# Changing an antibody against glucose-inhibited division protein B

The target is glucose-inhibited division protein B from Aliidiomarina, possibly one domain of it: MRWILLILVTFTLAACVPQPRELALHVVAAEAQTLDGQLVKTSGVVRMYDDPLHYWVEDGQLNRVGLEGQNFARYVDQDVVVMGVFRMNADRGRYIEVSQIRTLR

The starting antibody Fv, numbered sequentially along each chain: VH: QVQLVQSGAEVKKPGASVKVSCRASGYTVSKYFIHWVRQAPGQGLEWMGWSLPYRGLTNYTQKFQGRVTLTTDTSINTAYMELSRLRPDDTAVYYCARALYTPTIYGVLDPWGQGTLVTVSS VL: QSVLTQPPSASGSPGQSVTISCTGTSNNIGYGDYVSWYQHHPGKAPKLMIYEVSRRLSGVPDRFSGSKSGNTASLTVSGLQAEDEADYYCNSYANAITVVFGGGTKLTVL

Backbone model:
């Protein structure tokens, strides 16, 4: 009977998963200082430069947010949904530390 | 050191064209926004537009639509602004300036070229 | 005229502080963090001083500072020196591809 009380503690940790702010790309790009450190979900087309190598998402108005944390080569020129922690700093500007990325159909 | 060096002063008659060059050193000109800004005598800075050669994109104010052509020669790392059908009120100092295309920083114009005086008179 | 409104002039004595305002709308200054400030000495190219409202470019003295509140951005020059006498322009993106300038402020050191 004393072993049943240990099982109830494990269920409370799953309920604390933070939810991303789902925002259009132009909002994410414009609100950079406010969004720094927050979990965001947004969408756009993946673009890249190869010297130096870096990736970002952009929309039709060229709002742009960098993508970091993995290799995005297979997503280049595709519409994606990205989720991750938004960062803003002087050297790298606006970027997302990506935790999830998927193509749109 | 990143630098932009522009062509020398020009004197033109109304109806002519002028082509101002902007040579970059310390970076690859085609990979960044190049903005063009002018200052008429006694006036403030007037944004004309930008080009992004890597993407084949340009954008400029309606005021200059149909008169401005922005080109790049990557073999000599040089951007050009050609303004046609010149008028006396096009007399100004014309600047090129770099901006970052990458998602890092918006609205940063650094460095600037030294400026090119274009005088349009009859 | 210019989309962003600056006072045409400002002045201060050496060692004092001067604040230059730049007023736009909710569609430019009031929207996002796209404000920059340029120093322009006659006969020279404009020089970037402050970007993204308050970030100093490397090599810019820390007596230059930027801020914004609502639709108004401000450049403050503290510890005013003779070489600070110049024209100052605010700049904002109205969106990711459209740039607007203020009319400029002539700063005089008395």
């Amino acid at each position: 009977m004393r072993w049943i009380l240990l099982i109830l503690v494990t269920f409370t940790l799953a309920a604390c998963v933070p939810q991303p702010r789902e925002l259009a790309l132009h909002v994410v790009a414009a609100e950079a200082q406010t969004l720094d450190g927050q979990l965001v979900k947004t969408s756009g087309v993946v673009r890249m430069y190869d010297d130096p190598l870096h990736y970002w998402v952009e929309d039709g108005q060229l709002n742009r947010v960098g993508l970091e944390g993995q290799n995005f080569a297979r997503y280049v020129d595709q519409d994606v949904v990205v989720m991750g922690v938004f960062r803003m700093n002087a050297d790298r500007g606006r970027y997302i530390e990506v935790s999830q990325i998927r193509t749109l159909r | 050191q990143v630098q932009l060096v522009q062509s020398g002063a020009e004197v033109k008659k109304p109806g002519a064209s002028v082509k101002v060059s902007c040579r970059a050193s310390g970076y690859t000109v085609s990979k960044y926004f190049i903005h063009w800004v002018r200052q008429a005598p006694g006036q403030g800075l007037e944004w004309m537009g930008w080009s992004l050669p890597y993407r084949g994109l340009t954008n400029y104010t309606q005021k200059f639509q149909g008169r401005v052509t922005l080109t790049t020669d990557t073999s000599i790392n040089t951007a050009y602004m050609e303004l046609s059908r010149l008028r006396p009120d096009d007399t100004a100092v014309y600047y090129c300036a770099r901006a970052l295309y990458t998602p890092t920083i918006y609205g940063v114009l650094d460095p600037w070229g030294q400026g090119t005086l274009v005088t349009v008179s009859s | 005229q210019s989309v962003l409104t600056q006072p045409p002039s400002a002045s201060g004595s050496p060692g004092q502080s001067v604040t230059i305002s730049c007023t736009g709308t909710s569609n430019n200054i009031g929207y996002g963090d796209y404000v920059s400030w340029y120093q322009h000495h006659p006969g020279k190219a404009p020089k970037l001083m402050i970007y993204e409202v308050s970030r100093r470019l490397s090599g810019v003295p820390d007596r230059f500072s930027g801020s914004k509140s609502g639709n108004t951005a401000s450049l403050t020059v503290s510890g005013l020196q003779a070489e600070d006498e110049a024209d100052y322009y605010c700049n904002s993106y109205a969106n990711a591809i459209t740039v607007v300038f203020g009319g400029g402020t002539k700063l005089t050191v008395l």

All structures and effects here are computed, not measured.

1. Heavy p.Tyr101Arg/light p.Tyr34Arg is predicted to be unfavorable for binding. Heavy Tyr101 lies against target Tyr49, Trp56 and Arg64 and hydrogen-bonds to Glu58 and Arg64, whereas arginine reaches for the backbone of target Ala90 and Asp91. Light position 34 trades hydrogen bonds to the backbone of target Ala29 and Ala30 for a potentially repulsive spot near Arg94. Either change could be responsible.

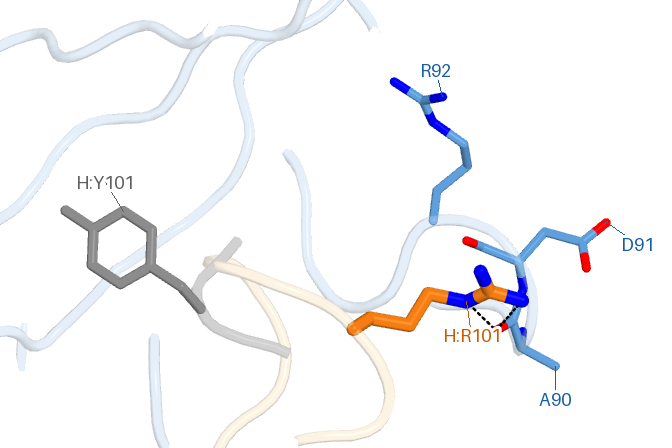
Heavy p.Tyr101Arg by target Ala90, Asp91 and Arg92, with the old side chain gray, the new one orange and the target blue. These views use one predicted model apiece and draw its polar contacts as dashes; a bond that most other predictions lack is treated as absent in the text.

2. When heavy p.Tyr101Gly/p.Val108Ala is introduced, the modelled complex is weaker. Glycine keeps none of the tyrosine's contacts, and neighboring heavy Pro103 slips off target Val65. Position 108 has no steady hold on the target either way, so the missing ring is the likelier cause.

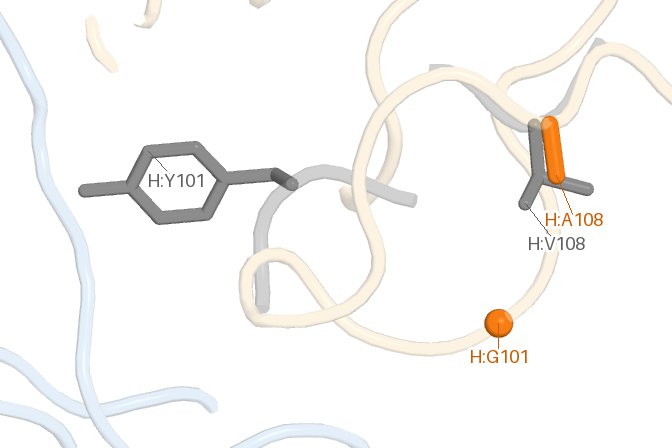
Heavy p.Tyr101Gly/p.Val108Ala, with no target residue near enough to draw.

3. With heavy p.Tyr101Phe, the binder is expected to hold the target much less firmly. No reliable pose emerges. Phenylalanine keeps the ring but lacks the hydroxyl that bonds to target Glu58. That bond probably matters, though it cannot explain why the glycine mutant suffers less.

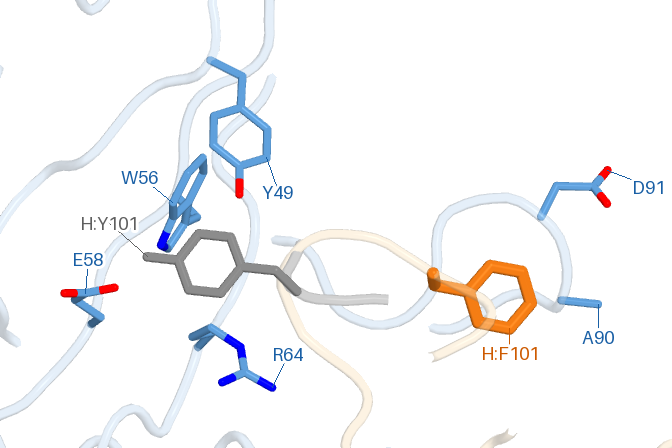
Heavy p.Tyr101Phe on the baseline pose, among target Tyr49, Trp56, Glu58 and Arg64.

4. The predicted effect of heavy p.Arg55Lys is strongly unfavorable. In the baseline, this CDR-H2 arginine forms a salt bridge with target Glu58 and rests against Arg47 despite their like charges. The mutant cannot be placed with confidence. Lysine keeps the charge, so arginine's longer reach and flat tip may be what counts.

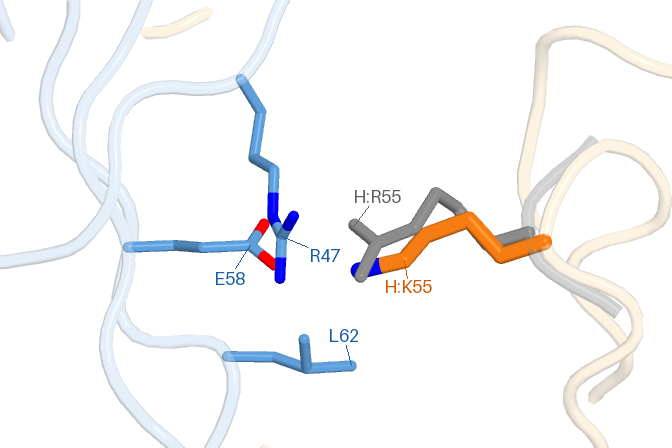
Heavy p.Arg55Lys on the baseline pose, beside target Arg47, Glu58 and Leu62.

5. Introducing heavy p.Ile105Leu/light p.Glu52Asp makes the computed complex much weaker, leaving its arrangement uncertain. Heavy Ile105 has no lasting target contact, but light Glu52 forms a salt bridge with target Arg94. Aspartate may be too short to keep it, although that change is not tested alone.

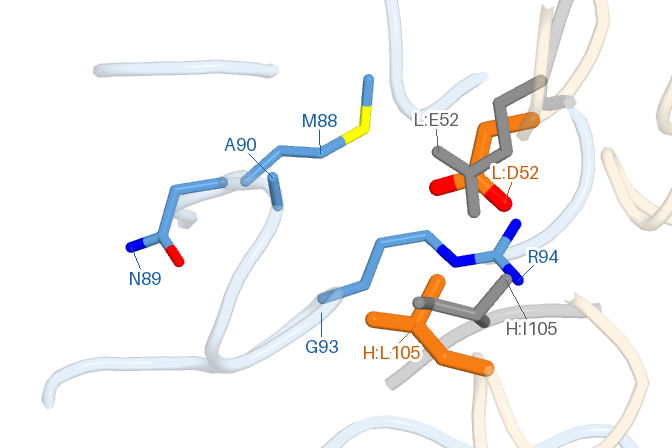
Heavy p.Ile105Leu/light p.Glu52Asp near target Met88, Ala90 and Arg94.

6. With heavy p.Phe33Tyr/p.Leu57Ile, the predicted grip is far looser, and no dependable pose is found. Heavy Phe33 normally leans on target Arg64, and heavy Leu57 on target Leu62. An added hydroxyl or a branch nearer the backbone could spoil a close fit.

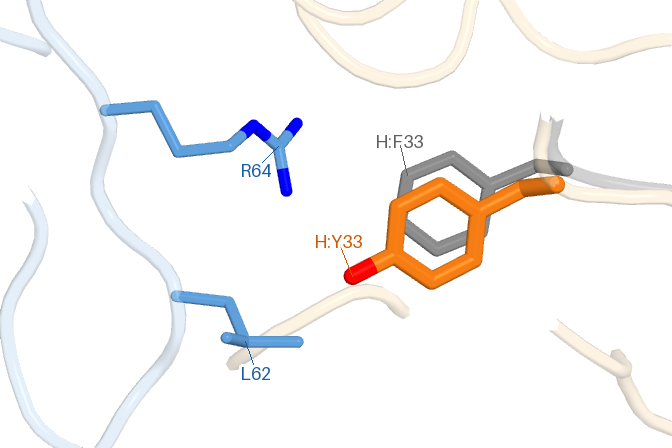
Heavy p.Phe33Tyr on the baseline pose, next to target Leu62 and Arg64.

7. Heavy p.Tyr101Asn/p.Ile105Asn comes out as strongly unfavorable for predicted binding. The model settles on no convincing complex. Asparagine can hydrogen-bond, but is probably too small to cover target Trp56 and reach Glu58 as tyrosine does. The polar replacement at 105 may add to the cost.

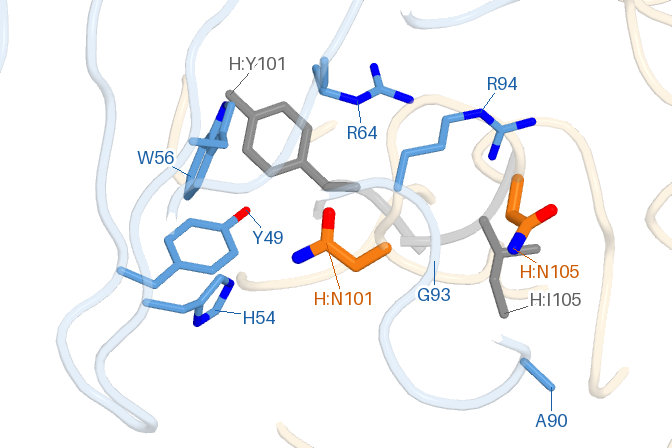
Heavy p.Tyr101Asn/p.Ile105Asn on the baseline pose, with target Tyr49, Trp56, Arg64 and Arg94.

8. When heavy p.Arg55Lys/p.Pro103Leu is introduced, the modelled complex is far weaker and its geometry unresolved. Heavy Pro103 nestles against target Trp56, Arg64 and Val65, and may stiffen CDR-H3. The lysine already causes a large drop alone, so we learn only that leucine does not rescue it.

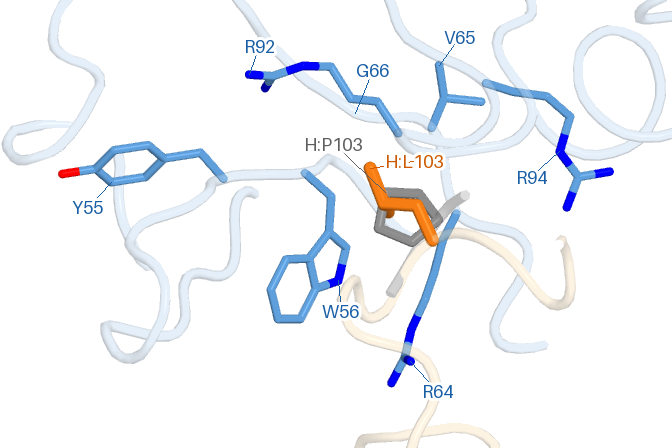
Heavy p.Pro103Leu near target Trp56, Arg64, Val65 and Arg92.

9. With heavy p.Thr102Glu/light p.Tyr31Leu, the binder is predicted to hold on much less firmly, again without a trustworthy pose. Heavy Thr102 sits against target Tyr49 and His54, and light Tyr31 against Ala30 in the target's helix. A longer, charged side chain may fit the first site poorly, or leucine may cover the second less well.

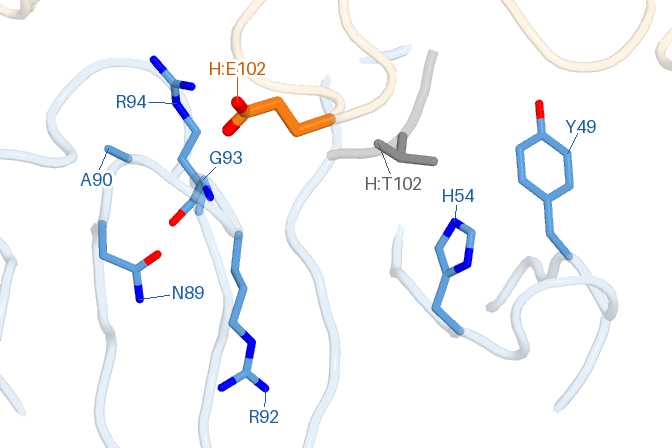
Heavy p.Thr102Glu on the baseline pose, near target Tyr49, His54 and Arg92.

10. Heavy p.Ile105Val/light p.Arg55Phe is predicted to be favorable for binding. Light Arg55 in CDR-L2 touches target Ala90, and phenylalanine extends that contact to Met88, plausibly a better match for these nonpolar side chains. Heavy Val105 just grazes target Arg94. The credit cannot be divided, and both changes enter the baseline.

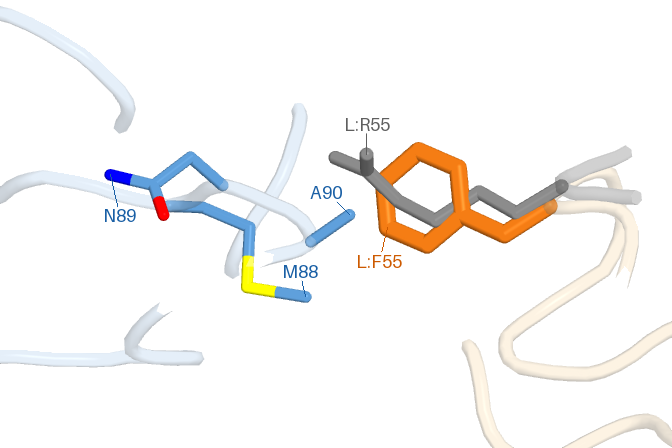
Light p.Arg55Phe beside target Met88, Asn89 and Ala90.

11. Once light p.Tyr51Ile is introduced, the computed complex is weaker than the new baseline. This framework tyrosine only brushes target Ala90, and isoleucine loses even that. So faint a contact explains little, though the ring may also support nearby loops.

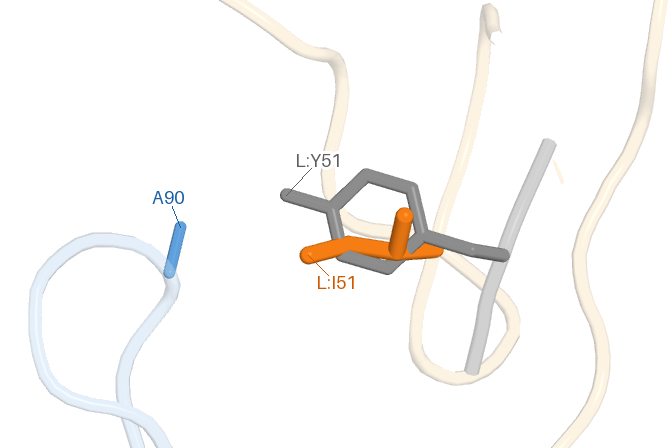
Light p.Tyr51Ile near target Ala90.

12. With heavy p.Leu100Phe/p.Tyr101Gly, the expected hold is much weaker, and the binder finds no credible placement. Neither original residue keeps a steady target contact in this baseline, not even Tyr101, so lost contacts do not explain the result. Extra bulk beside a flexible glycine might reshape CDR-H3.

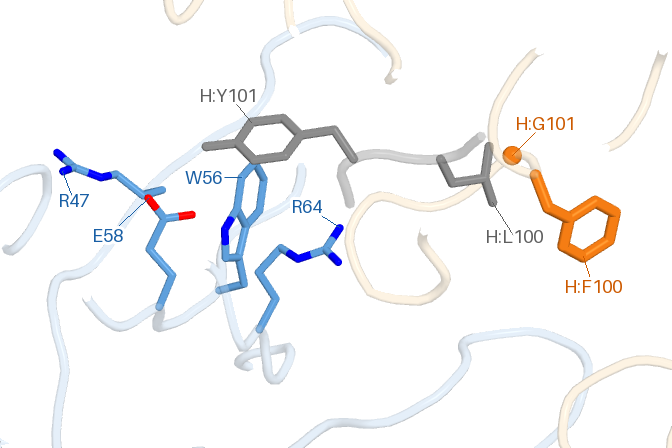
Heavy p.Leu100Phe/p.Tyr101Gly on the baseline pose, with target Arg47, Trp56, Glu58 and Arg64.

13. For heavy p.Arg55Asp, the predicted effect is strongly unfavorable. The salt bridge to target Glu58 disappears, and aspartate makes no stable contact, even with positive Arg47 nearby. Heavy Lys31 also loses its hydrogen bond to target Tyr49. Together with the lysine mutant, this suggests the site needs both arginine's charge and its shape.

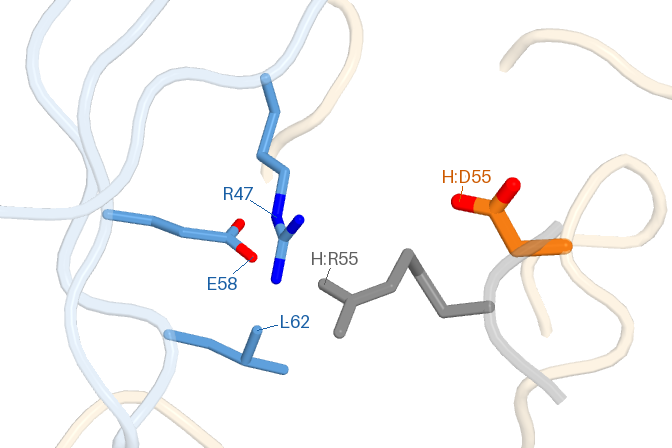
Heavy p.Arg55Asp by target Arg47, Glu58 and Leu62.

14. When heavy p.Val29Ile is introduced, the modelled complex is tighter. Neither residue at this CDR-H1 position engages the target steadily, but CDR-H3 contacts shift. Heavy Thr102 gains a hydrogen bond to target His54, heavy Thr104 pairs backbone to backbone with target Arg94, and heavy Pro103 moves from target Trp56 to Arg92. The extra carbon may adjust packing beneath the loops. The change joins the baseline.

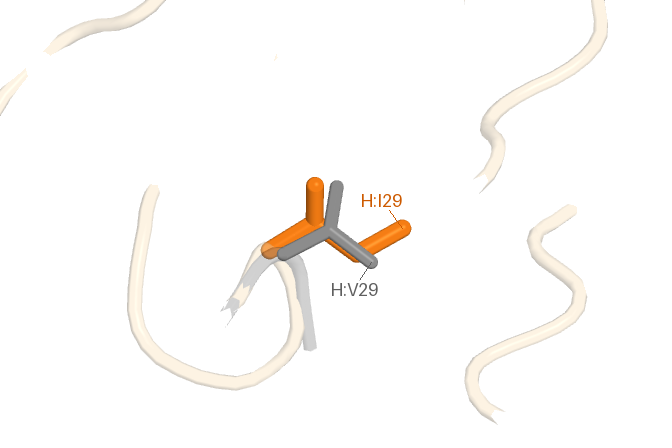
Heavy p.Val29Ile, with no target residue close enough to show.

15. With heavy p.Leu109Phe/light p.Val53Ala, the binder is predicted to hold the target more firmly. Heavy position 109 makes no steady target contact before or after, and light position 53 gives up a glancing touch on target Gln33. A few contacts elsewhere also vanish, including heavy Tyr106 against target Arg64, so contacts do not account for the gain. Both changes are kept.

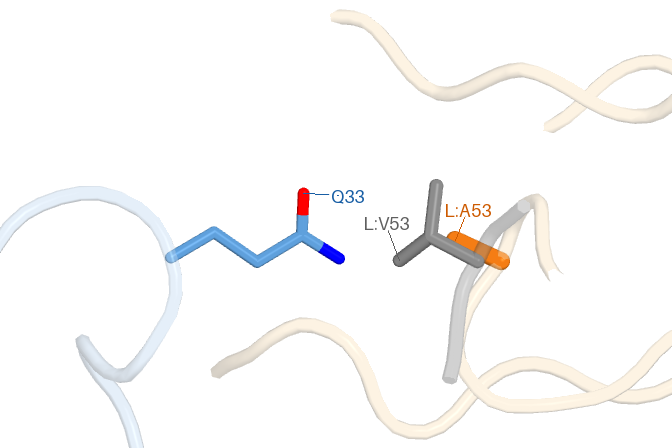
Light p.Val53Ala near target Gln33.

The best design carries heavy p.Val29Ile/p.Ile105Val/p.Leu109Phe and light p.Val53Ala/p.Arg55Phe. It is predicted to bind far better than the start, with a confidently modelled interface: VH: QVQLVQSGAEVKKPGASVKVSCRASGYTISKYFIHWVRQAPGQGLEWMGWSLPYRGLTNYTQKFQGRVTLTTDTSINTAYMELSRLRPDDTAVYYCARALYTPTVYGVFDPWGQGTLVTVSS VL: QSVLTQPPSASGSPGQSVTISCTGTSNNIGYGDYVSWYQHHPGKAPKLMIYEASFRLSGVPDRFSGSKSGNTASLTVSGLQAEDEADYYCNSYANAITVVFGGGTKLTVL

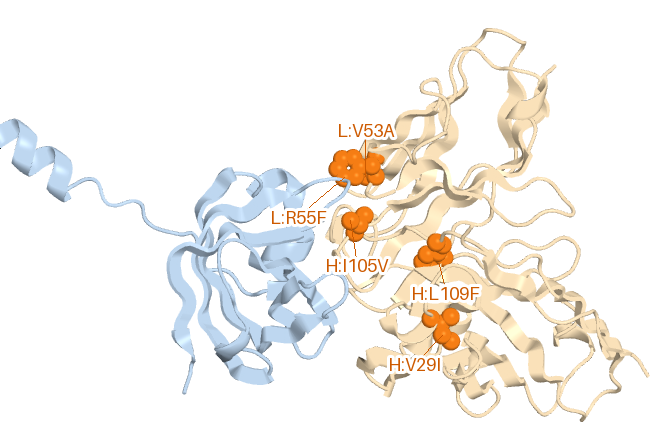
The final complex, with the target pale blue, the binder pale orange and the changed side chains as orange spheres.

So what does this target want? On its strands, the predictions favor arginine at heavy 55 and tyrosine at heavy 101, both engaging target Glu58 in the final model, with the ring against Trp56 and Arg64. Heavy Phe33, Trp50 and Leu57 and light Ile97 give target Leu62 nonpolar company. Small polar threonines at heavy 102 and 104 hydrogen-bond to target His54, Arg64 and Arg94.

On the light chain, the models favor keeping Glu52 opposite target Arg94, an aromatic ring at 55 over Met88 and Ala90, and tyrosines at 31 and 34 against the helix, though these were only varied in pairs. They disfavor replacing heavy Arg55 or Tyr101, even conservatively, and swapping light Tyr51 for isoleucine. Modest hydrophobic changes away from direct contact, such as isoleucine at heavy 29, can improve predicted binding while those anchors stay in place.